User: The target is an XRE family transcriptional regulator from bacteria.

Target sequence: MRSNIRQLRKQRNISQKVLGEEIGLSQQVISRMERDRSKIQVDVLINLAKYFHVSTDCVLGYCVDGEEENPVETALKMQSAASEDIVAIIENLERMDRMQRKALWHVLATLKRYL

Starting binder sequence: PLSPEDKEELKQLVRELRRLLIRIKRQQMREALRHSRHPKAREEIREAAREEIAYIRRVARKKLEALS

A model of the two together, with the target as the first chain:
Amino acid sequence: MRSNIRQLRKQRNISQKVLGEEIGLSQQVISRMERDRSKIQVDVLINLAKYFHVSTDCVLGYCVDGEEENPVETALKMQSAASEDIVAIIENLERMDRMQRKALWHVLATLKRYL
Amino acid sequence: PLSPEDKEELKQLVRELRRLLIRIKRQQMREALRHSRHPKAREEIREAAREEIAYIRRVARKKLEALS
Repeated sequence: MRSNIRQLRKQRNISQKVLGEEIGLSQQVISRMERDRSKIQVDVLINLAKYFHVSTDCVLGYCVDGEEENPVETALKMQSAASEDIVAIIENLERMDRMQRKALWHVLATLKRYL
Repeated sequence: PLSPEDKEELKQLVRELRRLLIRIKRQQMREALRHSRHPKAREEIREAAREEIAYIRRVARKKLEALS
């Protein structure tokens, strides 16, 4: 199930590698998302829609003929790095020393206030 | 080898990180749906979010079991 990423990318004359650099993903991940839209994580979908100035429907390939899509206009969202970094933190928690754990608790307390 | 107190602290960190990640994924899903009108696209967005949350829960469960 292809996405619309390839077409949108080609309209800007950029390579998969360059798009990957802009979004924070490898060329190989971009290629996979072009061929299979089920591989597009939700935060990546938002970032691509913002980057291309199109709706999330359009990135997925559901653009409606003759209409401007509902483009992502919000400036606020988490950049794409957060989820994988946090999963890596969970997987490696026992490698943290006491100072790192203390810092992590402080960050969590702060984020709970804003999320 | 971790002390029982260290193990309990690490388990608490896993639970808080899991909660935070799930909240973030739900917020991302809602944002993507705010800009989606096509019924099939909306269902695909919801399914992607569910799969991501399920993955987060599996990672957290494995770590909690390893810390037990």

All structures and binding outcomes here come from computational prediction, not from lab measurement.

What does Q28E, in the binder's first helix, do?

Reply: Predicted affinity is about the same, so the starting design stays the reference. Q28 lies against the target's D43, whereas E28 finds no steady partner, perhaps because the two acids repel. The binder shifts, and its E31 and A32 lose contact with the target's I46.

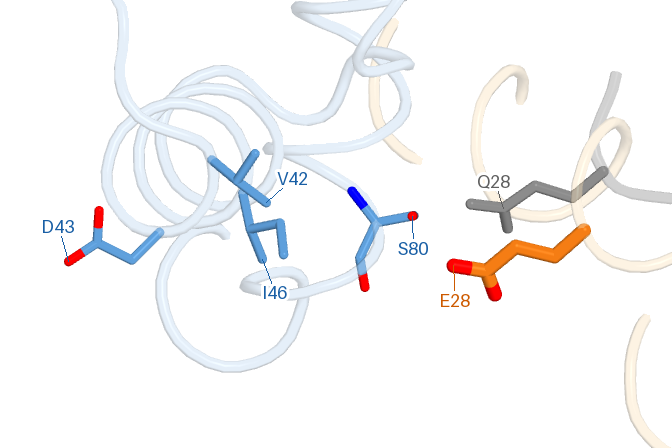
Q28E near the target's V42, D43, I46 and S80, with the old side chain gray, the new one orange and target residues blue. In every panel, a dashed line is a polar contact in that particular model; a bond that most other predictions lack is treated as absent in the text.

User: What about S36N, in the loop between the helices, with E52R in the second helix?

Reply: The modelled interaction holds level, and neither change is kept. N36 loses the hydrogen bond S36 makes to the target's D57. R52 gives up contacts with the target's Q41 and V42, only grazing E84 and V87 as the binder shifts. Removing an acid from beside the target's D43 may offset those losses.

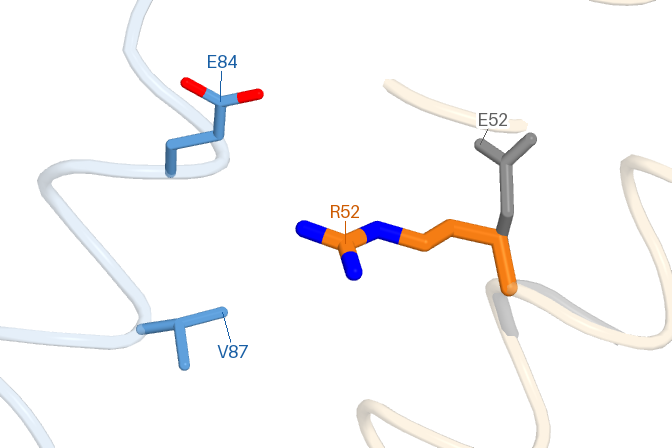
E52R with the target's E84 and V87, the old binder laid onto the new pose.

User: And R23V in the first helix, with H38L in the loop?

Reply: There is no clear predicted gain or loss, so the reference stands. V23 still touches the target's L115 but cannot hydrogen bond to its backbone as arginine does. L38 loses the histidine's contacts with the target's D57 and Y62. The binder settles differently, leaving the target's D43 and I46 while gaining contacts with L108 and Q79, which may compensate.

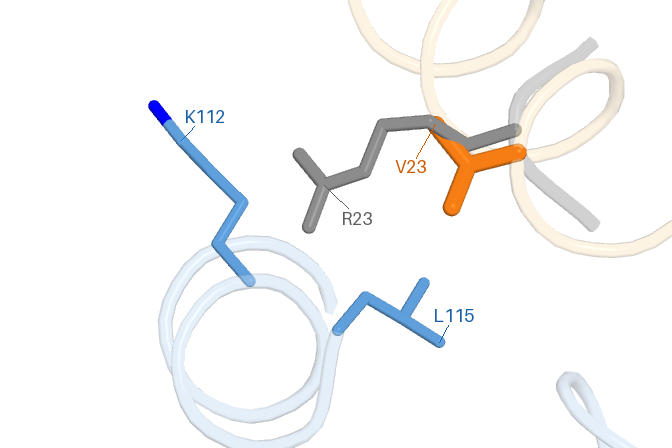
R23V beside the target's K112 and L115.

User: How does L13Y fare alongside A41W, one in each helix?

Reply: The modelled interaction gets weaker, and the pair is dropped. In the reference, L13 nestles among the target's L93, R101, L104 and W105, while A41 sits against its D57 and Y62. Large aromatic rings could crowd either site, but the variant has no reliable pose and neither change can be singled out.

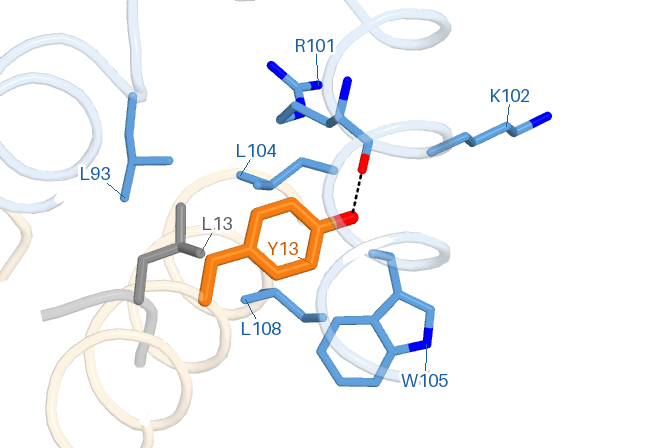
L13Y among the target's L93, R101, K102, L104, W105 and L108.

User: What happens with V14A, in the first helix?

Reply: Predicted affinity is higher, and this variant becomes the reference. V14 rests on the target's I90 and L93, while alanine only brushes L93. The binder's L10 gains contact with the target's R101, and its L17 loses L108. A smaller side chain may let the helix seat more comfortably, though the contacts alone do not explain the gain.

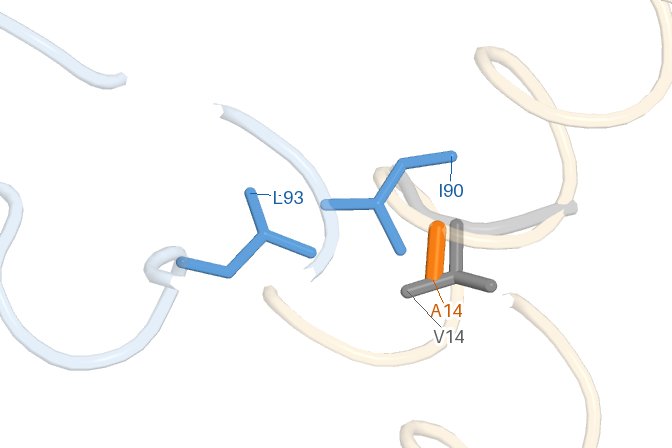
V14A beside the target's I90 and L93.

User: Further along that helix, what does L21F do?

Reply: It is expected to reduce affinity, so it is not kept. Leucine touches the target's S83, I86 and V87, but phenylalanine retains only I86. The ring probably fits poorly against this target helix, even though the binder's L17 picks up the target's L93 and its K25 forms a salt bridge with D43.

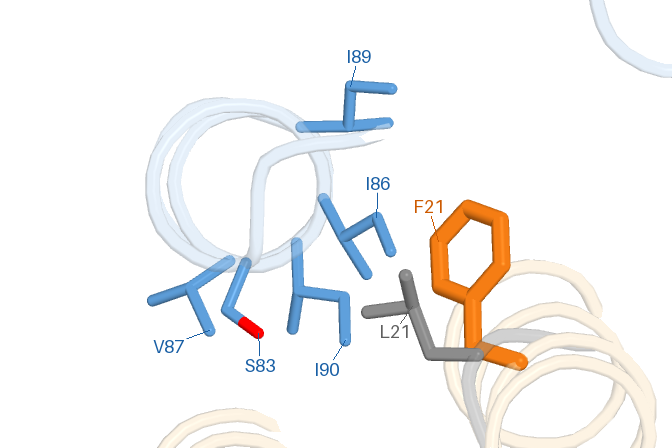
L21F with the target's S83, I86, V87, I89 and I90.

User: What about A49V, in the second helix?

Reply: Predicted affinity hardly moves, and A49 stays. Valine turns a glancing touch on the target's V42 into proper packing. There seems to be room for it, but little to earn from that hydrophobic contact.

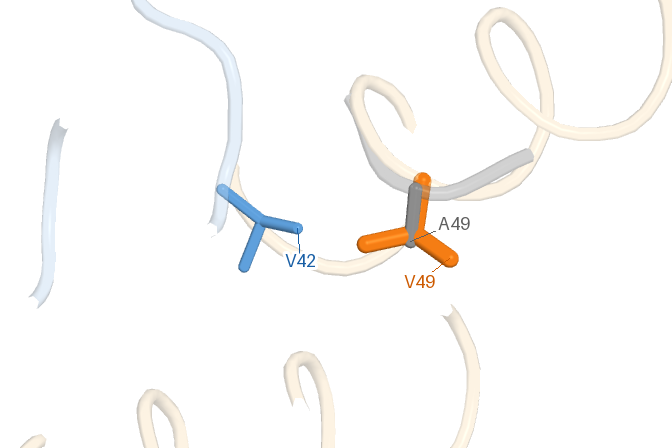
A49V next to the target's V42.

User: And Q12D in the first helix with E44D in the second?

Reply: The modelled interaction is essentially unchanged, as is the reference. D12 lies against the target's W105 just as glutamine does. D44 keeps the salt bridge to the target's R37 and the hydrogen bond to Y62, losing only the packing against R37. The shorter acid apparently still reaches its polar partners.

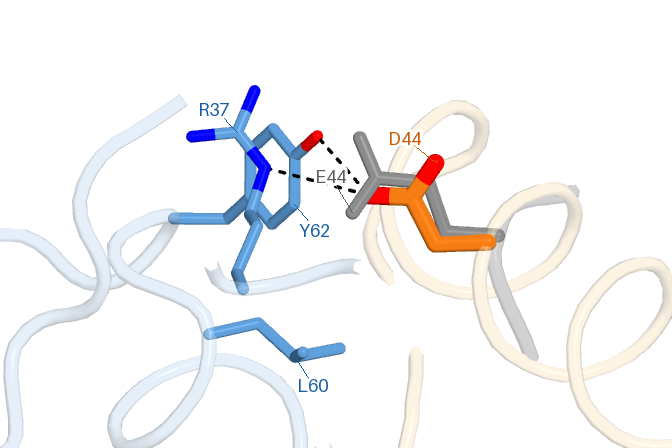
E44D with the target's R37, L60 and Y62.

User: What does H38W do in the loop?

Reply: It brings a predicted loss and is set aside. Like histidine, tryptophan touches the target's Y62 and bonds to D57 through its backbone. Nearby, however, the binder's R34 and H35 lose backbone hydrogen bonds to the target's N70 and T56, respectively. The larger ring may disturb how the end of the first helix docks.

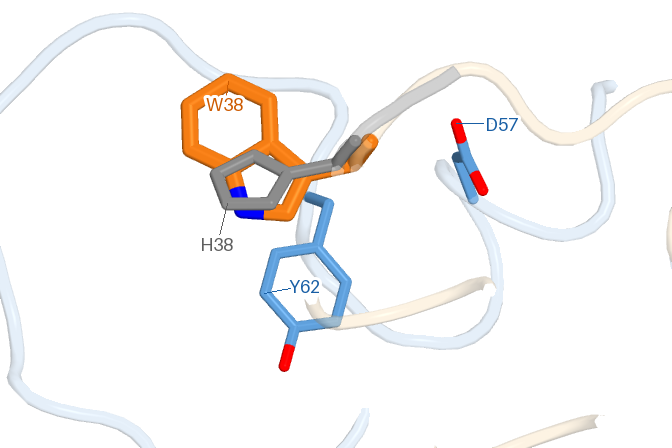
H38W beside the target's D57 and Y62.

User: How about K25R, in the first helix?

Reply: Predicted affinity is lower, so lysine stays. K25 lightly touches the target's D43 and S83, while arginine grazes S83 and E84 instead. The binder's L21 loses the target's S83, and its L17 regains L108. With the charge preserved, these small rearrangements offer no clear explanation.

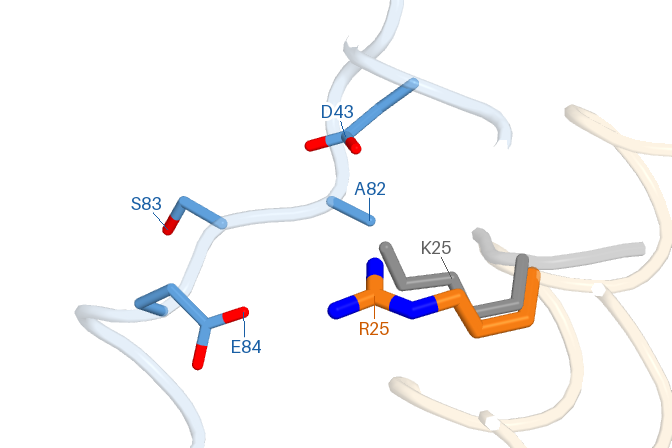
K25R near the target's D43, A82, S83 and E84.

User: What comes of Q12R in the first helix with E51R in the second?

Reply: The pair is expected to enhance affinity, and both changes enter the reference. R12 keeps the contact with the target's W105, and arginine is well suited to lying against an aromatic ring. E51 has no steady partner, whereas R51 hydrogen bonds to the backbone of the target's S38. Either change, or both, could be responsible.

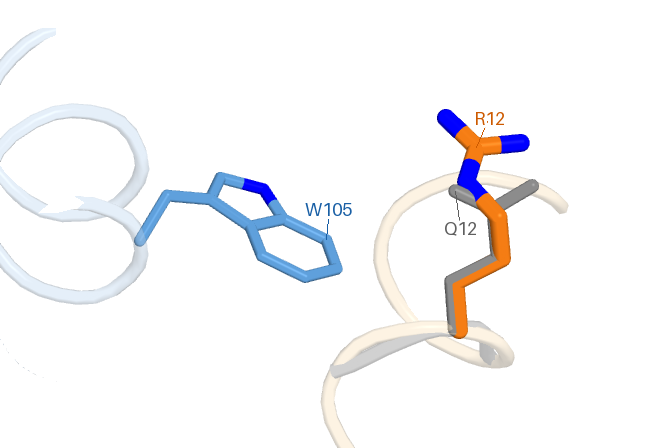
Q12R against the target's W105.

User: And L17T with A32G, both in the first helix?

Reply: The modelled interaction gets far weaker, and both are discarded. No dependable pose emerges, so only the old contacts offer clues. L17 fills a hydrophobic patch formed by the target's I86, I90 and L104, which a small, polar threonine would cover poorly. A32 touches the target's I46 and bonds to T56 through its backbone; glycine removes its methyl group and may loosen the helix.

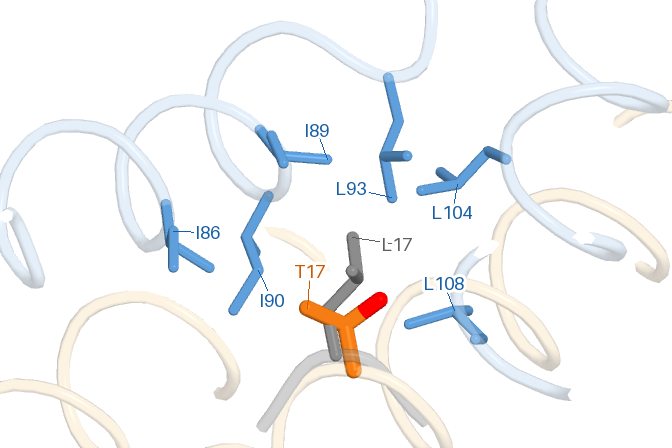
L17T among the target's I86, I89, I90, L93, L104 and L108.

User: What does D6Y do, near the start of that helix?

Reply: Predicted affinity stays about level, and D6 is retained. Tyrosine trades the salt bridge with the target's R101 for packing on that residue and a hydrogen bond to the backbone of E94. The binder's E9 and L10 stop packing against R101, while its L20 reaches the target's L111. The exchanges appear to cancel.

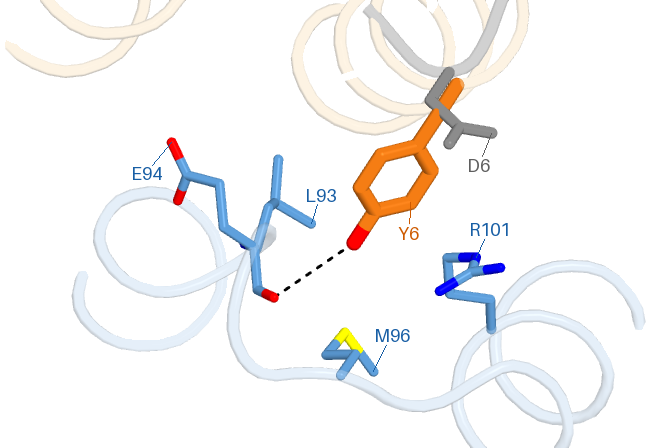
D6Y with the target's L93, E94, M96 and R101.

User: What about P1S at the amino terminus, with L21A?

Reply: This is a large predicted gain, and the variant becomes the reference. Neither proline nor serine at position 1 has a steady target contact. A21 still touches the target's S83 and I86, while the binder's L20 now reaches I86 and its Q28 hydrogen bonds to the backbone of S80. A smaller residue at 21 plausibly lets the helices nest better, in keeping with L21F, although a contribution from P1S cannot be excluded.

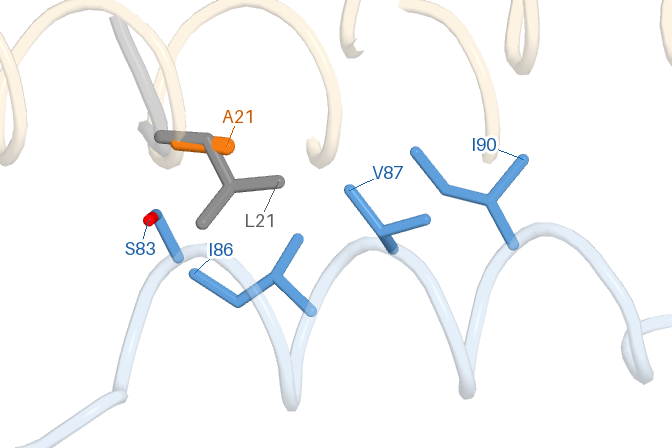
L21A facing the target's S83, I86, V87 and I90.

User: What happens with R12E and A21L together?

Reply: Predicted affinity is much lower, so the reference stands. E12 still lies against the target's W105. Leucine at 21 adds contact with the target's V87, but the binder's L20 loses I86 and its Q28 loses the bond to S80. That reverses contacts gained in the previous variant and again suggests crowding at 21, though the charge reversal at 12 may also matter.

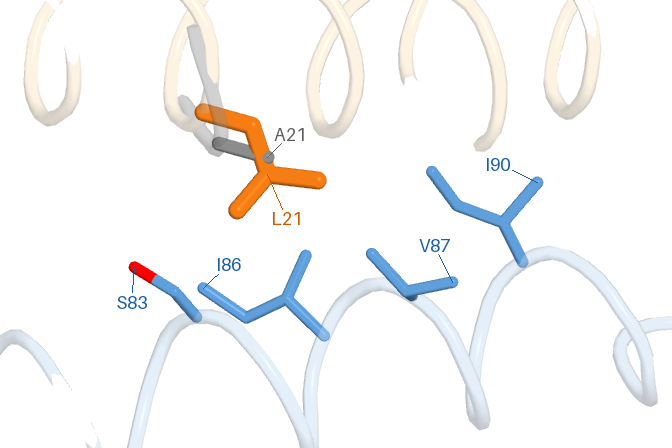
A21L facing the target's S83, I86, V87 and I90.

User: And A41K with A49L, both in the second helix?

Reply: They give a large predicted loss and are not carried forward. A41 sits against the target's D57 and Y62, and A49 grazes its V42, but neither replacement holds a steady contact. The binder shifts, and its K25 and Q28 lose the target's D43. One or both longer side chains probably fail to fit. Both variants that enlarge A41 fare worse in the predictions, but neither isolates it.

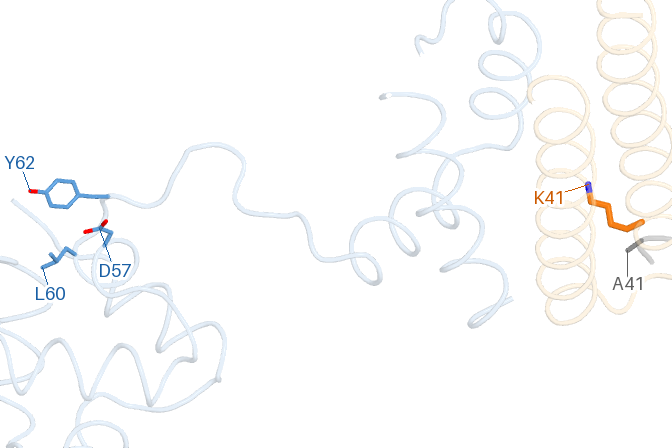
A41K near the target's D57, L60 and Y62.

User: How does I24F fare in the first helix?

Reply: The modelled interaction is about as strong as before, so I24 stays. Isoleucine touches the target's A82, and phenylalanine extends to I86 and L115 as well. The binder's A21 also gains a backbone hydrogen bond to the target's S83. The ring seems to fit, but the extra contacts bring no predicted benefit.

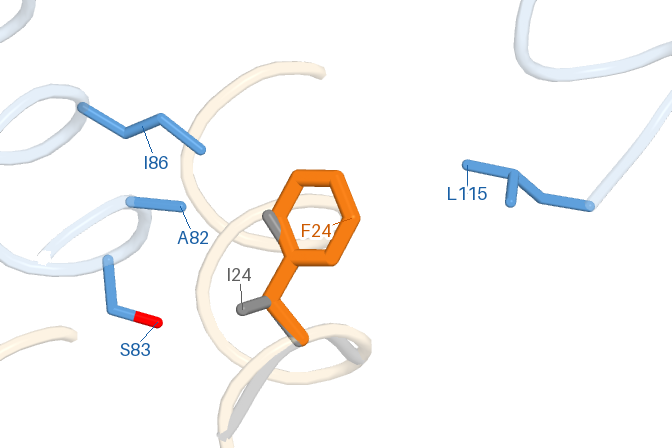
I24F with the target's A82, S83, I86 and L115.

User: What about H38W combined with E52S?

Reply: The combination is expected to reduce affinity sharply, and it is dropped. W38 keeps the contacts with the target's D57 and Y62 and adds a hydrogen bond to the Y62 backbone. S52 escapes the target's acidic D43 and E84, but loses the packing on Q41 and the bond to the V42 backbone. The binder's Q28 and E31 also lose the target's S80 and L76. H38W alone gives a predicted loss on an earlier reference, so E52S need not account for it all.

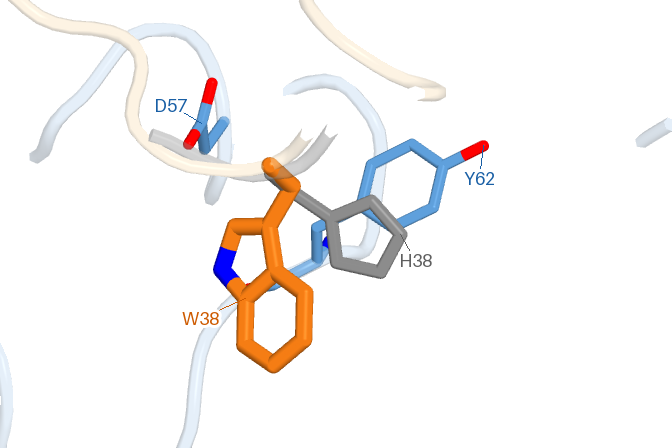
H38W with the target's D57 and Y62.

User: Which design is best overall?

Reply: The one carrying P1S, Q12R, V14A, L21A and E51R. Its predicted affinity is far higher than the starting design's, and its interface is modelled with confidence.

Final binder sequence: SLSPEDKEELKRLARELRRLAIRIKRQQMREALRHSRHPKAREEIREAARREIAYIRRVARKKLEALS

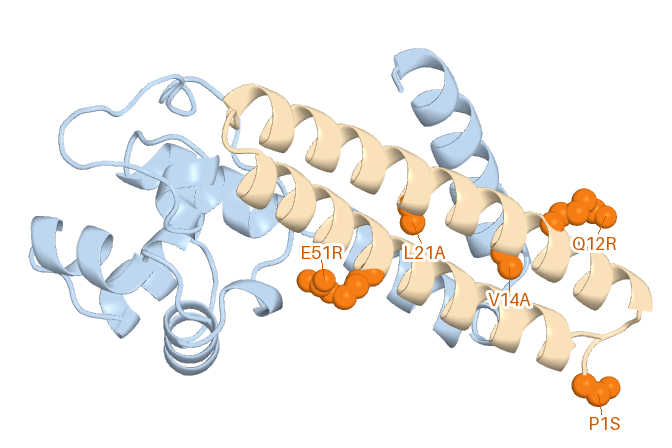
The final complex, with the target pale blue, the binder pale orange and side chains that differ from the start as orange spheres.

User: What does this target want from a binder?

Reply: The predictions favor a first helix with leucines at 10, 13 and 17 covering the target's hydrophobic surface around I86, I90, L93 and L104, and small alanines at 14 and 21. Polar residues border this core: the binder's D6 and E9 pair with the target's R101, its E16 with K112, and its K25 with D43. Arginines at binder positions 12 and 51 are favored as a pair.

Around the loop, the favored design keeps A32, H35, S36, H38 and A41 against the target's T56, D57 and Y62, with an acid at 44 for the target's R37. In the binder's second helix, I45 meets the target's L45 and L60, V59 meets V87 and I90, and K63 pairs with E94.

The predictions argue against bulk at binder position 21, arginine at 25 and tryptophan at 38. On the less certain evidence of paired changes, they also disfavor enlarging A41, an aromatic at 13, threonine at 17 and glycine at 32. Extra packing from V49 or F24 leaves predicted affinity level, so a close fit appears to matter more than added contact.